# Side-chain replacements in a minibinder against a CULT domain

The surface covered by the binder was a set of strands and adjoining loops on a CULT domain-containing protein from Rhodospirillales. It offered aromatic and aliphatic side chains, exposed backbone groups and a positively charged arginine. All structures and binding effects described here were computed, not measured.

Target sequence: MLDTEQSDKNEVQEGQGDDRLFCAKCHATVTRQCFAIHRRGAHQHTVFNPAGHVFTVQCFIHAPGAGMLGRPSTQFSWFPGLAWRVALCVECGTHIGWEFSGPETFFGLIKLALTTSPNP

Starting binder, 90 residues: QAEEEFPGKSEEFREFMKEFREMMEENEEFMENIERKGRDELTEEEWELLEDLADFAAKYLMITGGADPKERRKAERFIRFMLRFLRRRR

Folding the sequences together gives this model.
């Protein structure tokens, strides 16, 4: 009796507390540290957009809390051979990175757009 | 890095920004109309236009990082709305 109810509640709460990465703006879950991967030689890349803004982009194989905007585009791509789609936090719409797709696929998430803090 | 000569100073970048501003202005009324509609009420033509506008907004974010406050405010409201529709299209 106690084990069943506490087990269900604990399983849910324990699943929230391990290695999750959250949207820095709204703290919704975006991805997990265990999804981190190396792509194009590194886990982390420093890139610049056409306006000269710097992004520190970290590579992940999954980003369940991200939604994609637009169709894949190769225009201005930082990674030769890959198309990008803008990735937004599905809860608040904040720009958190990109999906890159082609012969390989990954999510490049902006380091500063993520936090390890589950709450504000 | 050679990003100082990246498309931000090219004819391609300038032409994109002109097209982006025109698209947003020309479709402001369309966007207001579809905000009142449910997802199931959009025609195929309306969906296609939404996808085209989403492509422009995504390129705007890639190119500018959303730096211009006026354009960012319009783009953020539009993008948040579009995300709900596009995520749930299927």
């Amino acid at each position: 009796m106690l084990d069943t109810e506490q087990s269900d509640k604990n399983e849910v709460q324990e699943g929230q507390g391990d290695d999750r990465l959250f949207c820095a703006k709204c703290h919704a879950t975006v991805t997990r540290q265990c999804f981190a991967i190396h792509r194009r030689g590194a886990h982390q890349h420093t890139v610049f957009n056409p306006a000269g803004h710097v992004f520190t982009v970290q590579c992940f194989i999954h980003a369940p809390g991200a939604g994609m905007l637009g169709r894949p585009s190769t225009q201005f791509s930082w990674f030769p051979g890959l198309a990008w789609r803008v990735a937004l936090c599905v809860e608040c719409g904040t720009h958190i990175g990109w999906e890159f797709s082609g012969p390989e696929t990954f999510f490049g998430l902006i380091k500063l757009a993520l936090t390890t803090s589950p709450n504000p | 890095q050679a990003e100082e000569e990246f498309p931000g100073k090219s004819e391609e970048f300038r032409e994109f920004m002109k097209e982006f501003r025109e698209m947003m202005e020309e479709n402001e009324e369309f966007m207001e109309n579809i905000e009142r509609k449910g997802r199931d009420e959009l025609t195929e033509e309306e969906w296609e236009l939404l996808e085209d506008l989403a492509d422009f907004a995504a390129k705007y974010l890639m190119i500018t990082g959303g730096a211009d406050p006026k354009e960012r405010r319009k783009a953020e409201r539009f993008i948040r709305f579009m995300l709900r529709f596009l995520r749930r299209r299927r």

The binder's second helix supplied most of the starting interface. Its Met62 lay against target Phe76, Trp78, Trp84 and Trp98, while its Asp52 and Asp55 paired with target Arg71. In each round, a script made replacements in the current lead, initially this starting binder. Below, residues belong to the binder unless assigned to the target.

## Round 1: Asp52Gln and Lys59Tyr

Asp52Gln with Lys59Tyr left computed binding about the same, and neither was kept. Neutral glutamine gave up the salt bridge to target Arg71, while tyrosine added packing on target Gln75 and Trp84 and a hydrogen bond to the former. Loss and gain may have cancelled.

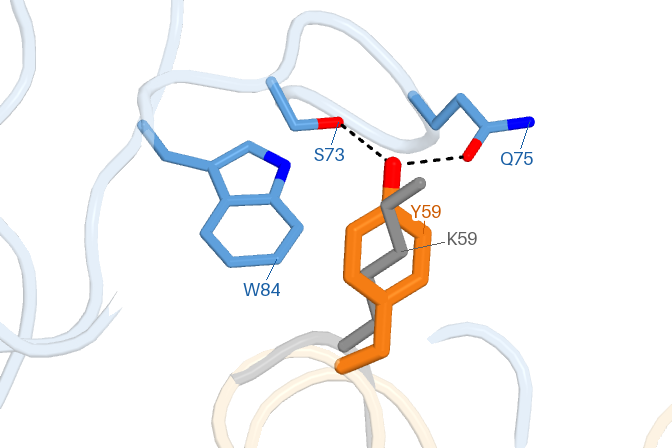
Lys59Tyr beside target Ser73, Gln75 and Trp84, with the old side chain gray, the new one orange and target residues blue. Dashes in these pictures mark polar contacts in a single prediction; the text counts only contacts that most of the models share.

## Round 2: Pro7Phe and Ala54Val

Pro7Phe and Ala54Val ranked worse and were dropped. Loop residue Pro7 had lacked a steady partner, whereas Ala54 had rested on target Leu69. Branched valine may have crowded that contact, but the variant could not be placed reliably enough to tell.

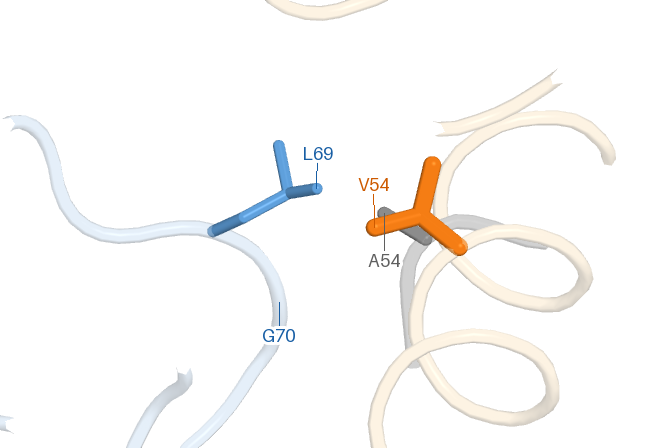
Ala54Val near target Leu69 and Gly70.

## Round 3: Asp55Gly, Ala57Leu and Ala67Leu

With Asp55Gly, Ala57Leu and Ala67Leu, the design came out behind in the prediction and was discarded. Its binding arrangement was uncertain. Glycine removed the side chain that had paired with target Arg71 and may have loosened the helix. The leucines added bulk where alanines had grazed target Leu69 and packed on target His53, so any of the three could have contributed.

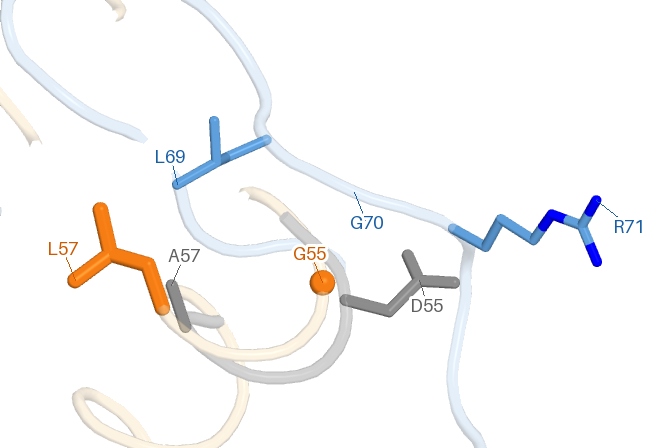
Asp55Gly and Ala57Leu alongside target Leu69, Gly70 and Arg71.

## Round 4: Lys59Arg and Thr64Leu

Computed binding went down with Lys59Arg and Thr64Leu, so the current lead stayed. Arginine, like lysine, only brushed target Gln75 and Trp84. Position 64 lost its backbone hydrogen bond to target His53, but Gly65 gained one to target Asn49. This exchange did not clearly explain the decline.

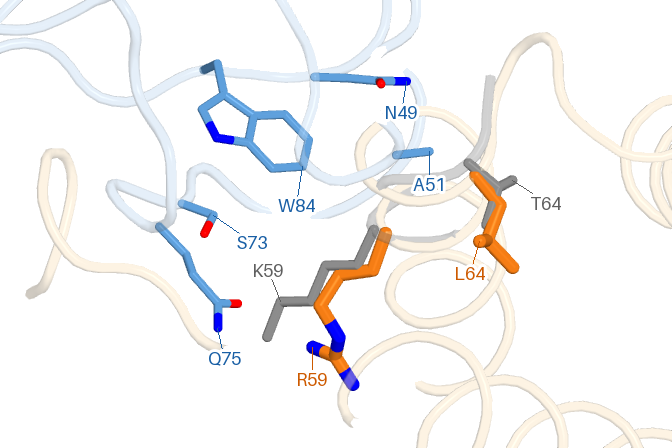
Lys59Arg and Thr64Leu with target Asn49, Ala51, Ser73, Gln75 and Trp84.

## Round 5: Leu61Ile and Thr64Met

Leu61Ile and Thr64Met strengthened the modelled interaction, and both were carried forward. Isoleucine kept leucine's packing on target Val86 and also reached target His95. Methionine made little contact, but the backbones of Gly65 and Gly66 now bonded to target Asn49 and His53, respectively, while Arg87 lost its bond to target Val90. Wider packing and a reseated loop may both have helped.

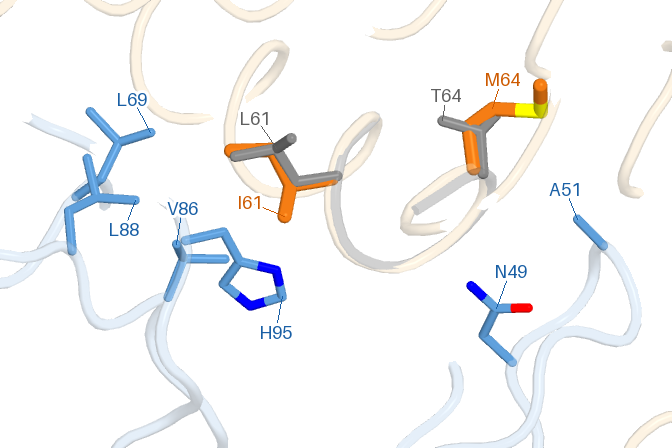
Leu61Ile and Thr64Met among target Asn49, Ala51, Leu69, Val86, Leu88 and His95.

## Round 6: Asp52Tyr and Met62Tyr

The design bearing Asp52Tyr and Met62Tyr ranked far worse and was rejected. No reliable complex emerged. Losing Asp52's salt bridge had been tolerated in round 1, which casts more suspicion on position 62. A rigid ring may not fit where flexible methionine had nestled among the target's aromatics, although tyrosine's bulk at 52 could also have mattered.

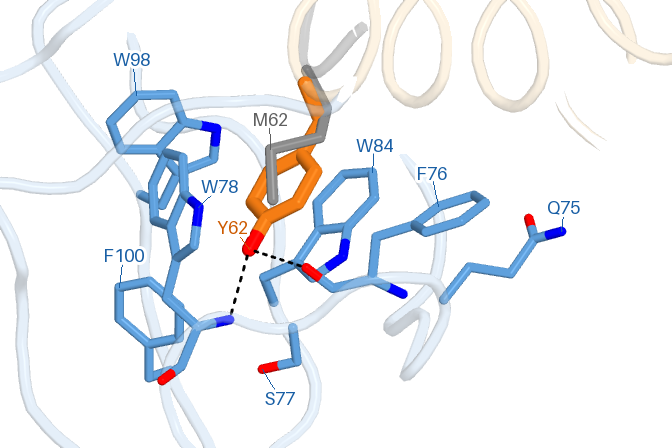
Met62Tyr against target Gln75, Phe76, Ser77, Trp78, Trp84, Trp98 and Phe100.

## Round 7: Glu3Gly, Gly8Leu and Phe13Leu

Glu3Gly, Gly8Leu and Phe13Leu came out ahead in the prediction, giving a new lead. Previously unengaged, position 8 now packed on target Pro50 and formed a backbone hydrogen bond with it, plausibly anchoring the N-terminal loop. Leu13 preserved phenylalanine's contact with target Ala51, and position 3 remained free. Leu83 and Arg87 also regained contact with target Val90, so credit could not be assigned to one replacement.

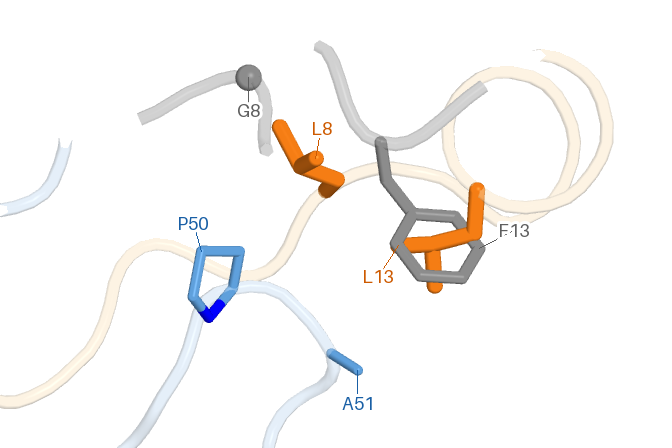
Phe13Leu and Gly8Leu next to target Pro50 and Ala51.

## Round 8: Gln1Asn and Glu4Pro

Gln1Asn and Glu4Pro made no appreciable difference to the ranking and were not retained. Gln1 had merely skimmed target Phe79, and neither new residue found a steady partner. Elsewhere, Arg80 approached the like-charged target Lys25 without evident cost.

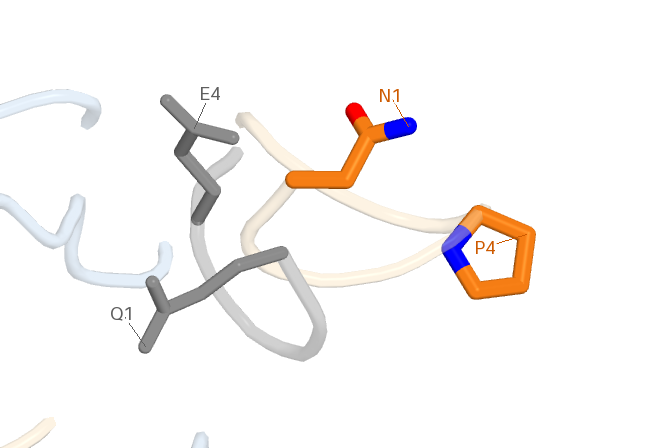
Gln1Asn and Glu4Pro, with the old binder laid onto the new pose and no target residue close enough to draw.

## Round 9: Phe6Trp and Arg90Met

The modelled interface held level after Phe6Trp and Arg90Met, leaving the current lead in place. The larger ring kept target Pro50 and Phe76 and added target Trp78, but Leu83 slipped off target Val90. Position 90 had no steady contact in either form. Extra aromatic surface brought no net benefit here.

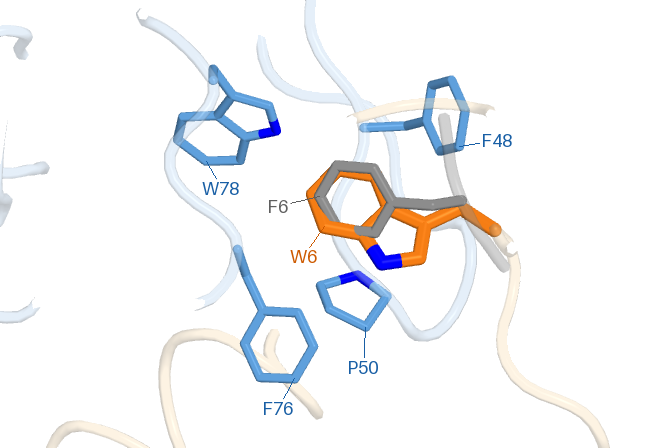
Phe6Trp beside target Phe48, Pro50, Phe76 and Trp78.

## Round 10: Gly3Arg and Glu51Arg

Gly3Arg with Glu51Arg ranked about the same and was set aside. Position 3 stayed unengaged, and Arg80 gained a hydrogen bond to the backbone of target Cys92. Position 51 only grazed target Arg71 before and after, perhaps explaining why reversing its charge was tolerated.

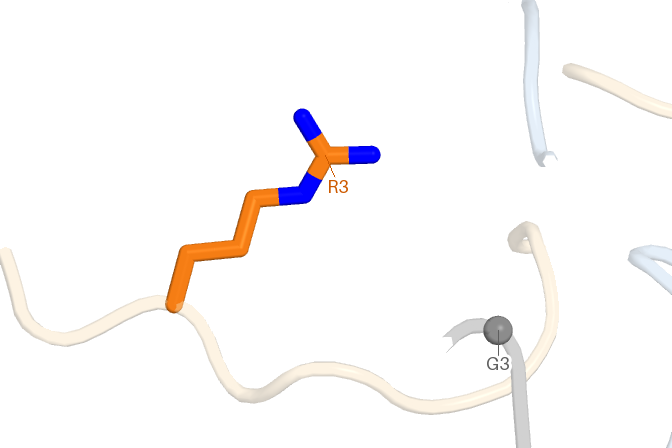
Gly3Arg, with the old binder superimposed on the new pose and no target residue near enough to show.

## Round 11: Glu4Ser and Arg87Ser

Computed binding scarcely moved with Glu4Ser and Arg87Ser, and neither was adopted. Position 4 again had no partner. Short serine lost arginine's packing and hydrogen bond at target Val90, while Arg80 bonded to target Cys92. Arg87's contacts thus appeared dispensable or replaceable.

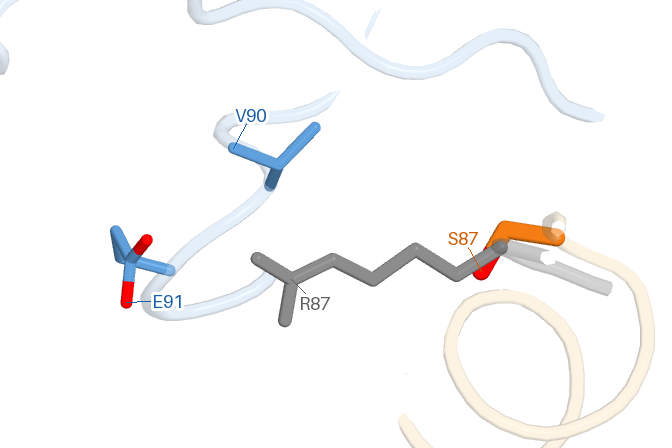
Arg87Ser near target Val90 and Glu91.

## Round 12: Phe6Tyr, Glu48Gly and Arg87Ala

Phe6Tyr, Glu48Gly and Arg87Ala drew even in the prediction and were not kept. Tyrosine retained phenylalanine's contacts, added packing on target Phe48 and Asn49, and hydrogen-bonded to the former's backbone. These gains may have offset the loss of Glu48's salt bridge to target Arg71 and Arg87's hold on target Val90.

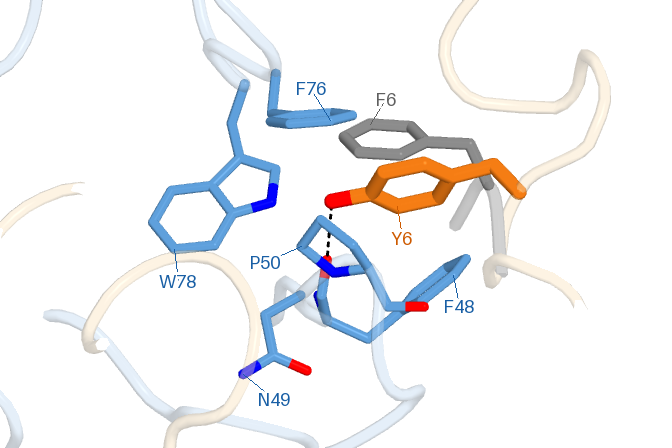
Phe6Tyr with target Phe48, Asn49, Pro50, Phe76 and Trp78.

## Round 13: Pro7Leu and Leu83Ile

The modelled interface improved with Pro7Leu and Leu83Ile, and both entered the current lead. In the third helix, isoleucine kept target Leu88 and exchanged target Val90 for Gly93. Leu7 touched the target only lightly, but removing proline's constraint may have let the loop settle: Ala2 gained a backbone hydrogen bond with target Phe48, and Phe6 shifted from target Pro50 to Ser77. The gain came despite Glu48 releasing target Arg71 and Ala54 leaving target Leu69.

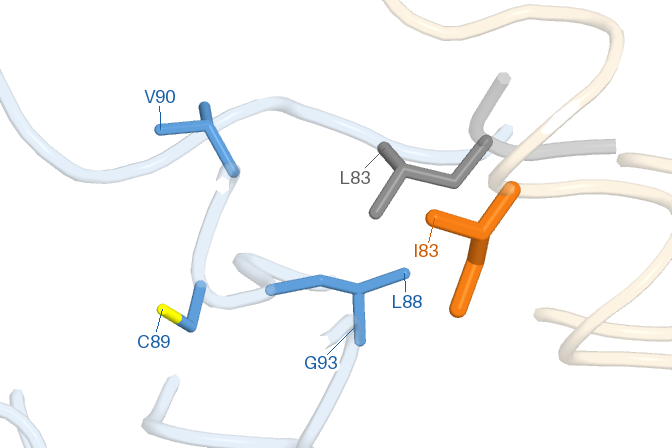
Leu83Ile beside target Leu88, Cys89, Val90 and Gly93.

## Round 14: Glu5Asn and Glu29Ala

Glu5Asn and Glu29Ala left the ranking essentially unchanged and were passed over. Unlike glutamate, Asn5 packed on target Val47 and Phe48 and hydrogen-bonded to target Phe48 and Trp78. The first three residues found new backbone bonds, but Ala2 and Phe6 lost earlier contacts, suggesting a trade between comparable loop arrangements. Position 29 stayed clear of the target.

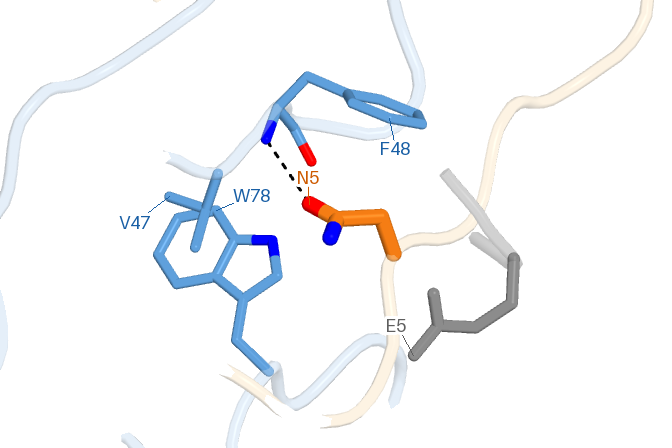
Glu5Asn near target Val47, Phe48 and Trp78, with the old binder overlaid on the new pose.

## Round 15: Asp55His and Ile63Lys

Asp55His and Ile63Lys weakened the modelled interaction and were dropped. Histidine preserved the packing and hydrogen bond at target Arg71 but not the salt bridge, and Glu51's bridge to that arginine also disappeared. Lysine kept isoleucine's contacts while placing a charge beside nonpolar target Pro50 and Phe76. Either replacement could have been costly.

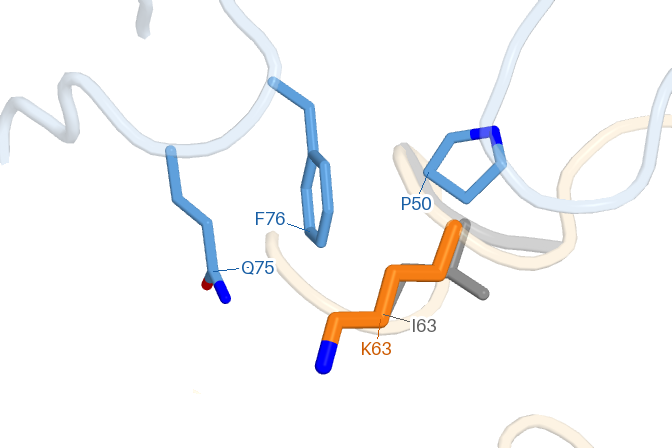
Ile63Lys against target Pro50, Gln75 and Phe76.

## Round 16: Met82Tyr and Arg90Ala

After Met82Tyr and Arg90Ala, computed binding was much as before, and the current lead stood. Tyrosine reached target Leu69, which methionine had not, while alanine lost a faint contact with target Glu91. Other contacts shuffled, with Glu48 replacing Glu51 at target Arg71 and Phe6 leaving target Trp78, possibly offsetting the added packing.

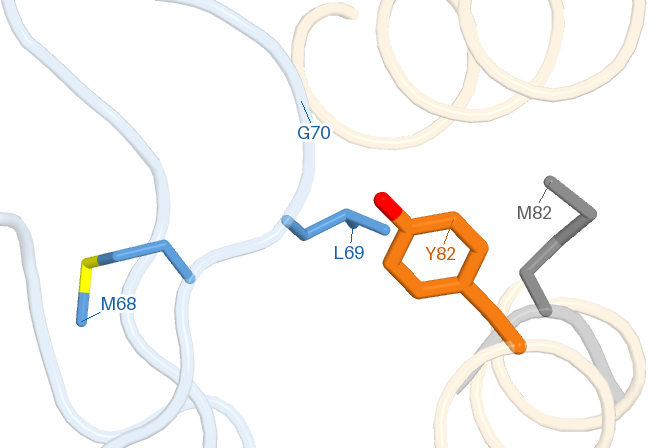
Met82Tyr near target Met68, Leu69 and Gly70.

## Round 17: Ile63Tyr and Gly66His

With Ile63Tyr and Gly66His, the modelled interface deteriorated sharply, and both were rejected. Tyrosine kept isoleucine's contacts and added a hydrogen bond to target Gln75, while His66 lost glycine's slight contact with target His53. Backbone bonds from Gly65 to target Asn49 and from Ala2 to target Phe48 vanished. The bulkier ring or the loss of glycine's flexibility may have displaced these loops.

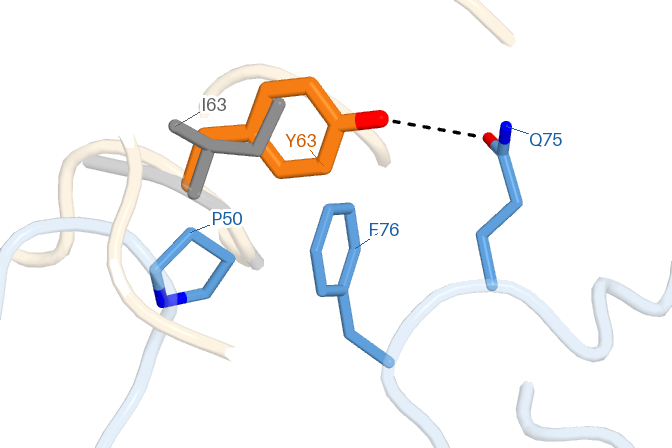
Ile63Tyr beside target Pro50, Gln75 and Phe76.

## The resulting design

The best design was that of round 13, carrying Glu3Gly, Pro7Leu, Gly8Leu, Phe13Leu, Leu61Ile, Thr64Met and Leu83Ile. It ranked far better than the start, with a confidently predicted interface.

Final sequence: QAGEEFLLKSEELREFMKEFREMMEENEEFMENIERKGRDELTEEEWELLEDLADFAAKYIMIMGGADPKERRKAERFIRFMIRFLRRRR

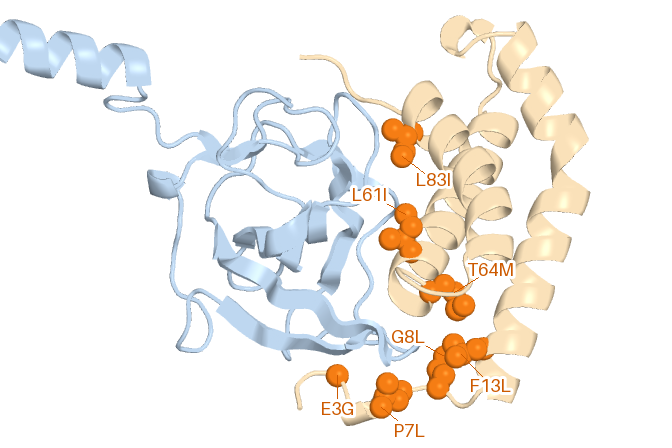
The final complex, with the target pale blue, the binder pale orange and side chains differing from the start as orange spheres.

## What this target wants from a binder

The predictions favored a nonpolar centre, with flexible Met62 in the target's aromatic cluster, Ile63 on target Pro50 and Phe76, and Ala58 and Ile61 over target Val86. They also favored acidic residues around target Arg71, particularly Asp55, whereas the bridges from positions 48 and 52 could be traded away.

At the margins, the preferred design placed Leu8 on target Pro50, Ile83 on target Leu88, and loop backbone against target Phe48 and Asn49. Position 6 accepted all three aromatics tried, and Arg87 was expendable.

Since replacements were never tested singly, the cautions remain inferences. The predictions argued against tyrosine at 62 or 63, lysine at 63, removing the charge at 55, and enlarging the small residues at 54, 57, 66 or 67. Extra peripheral contacts alone did not reliably raise computed binding.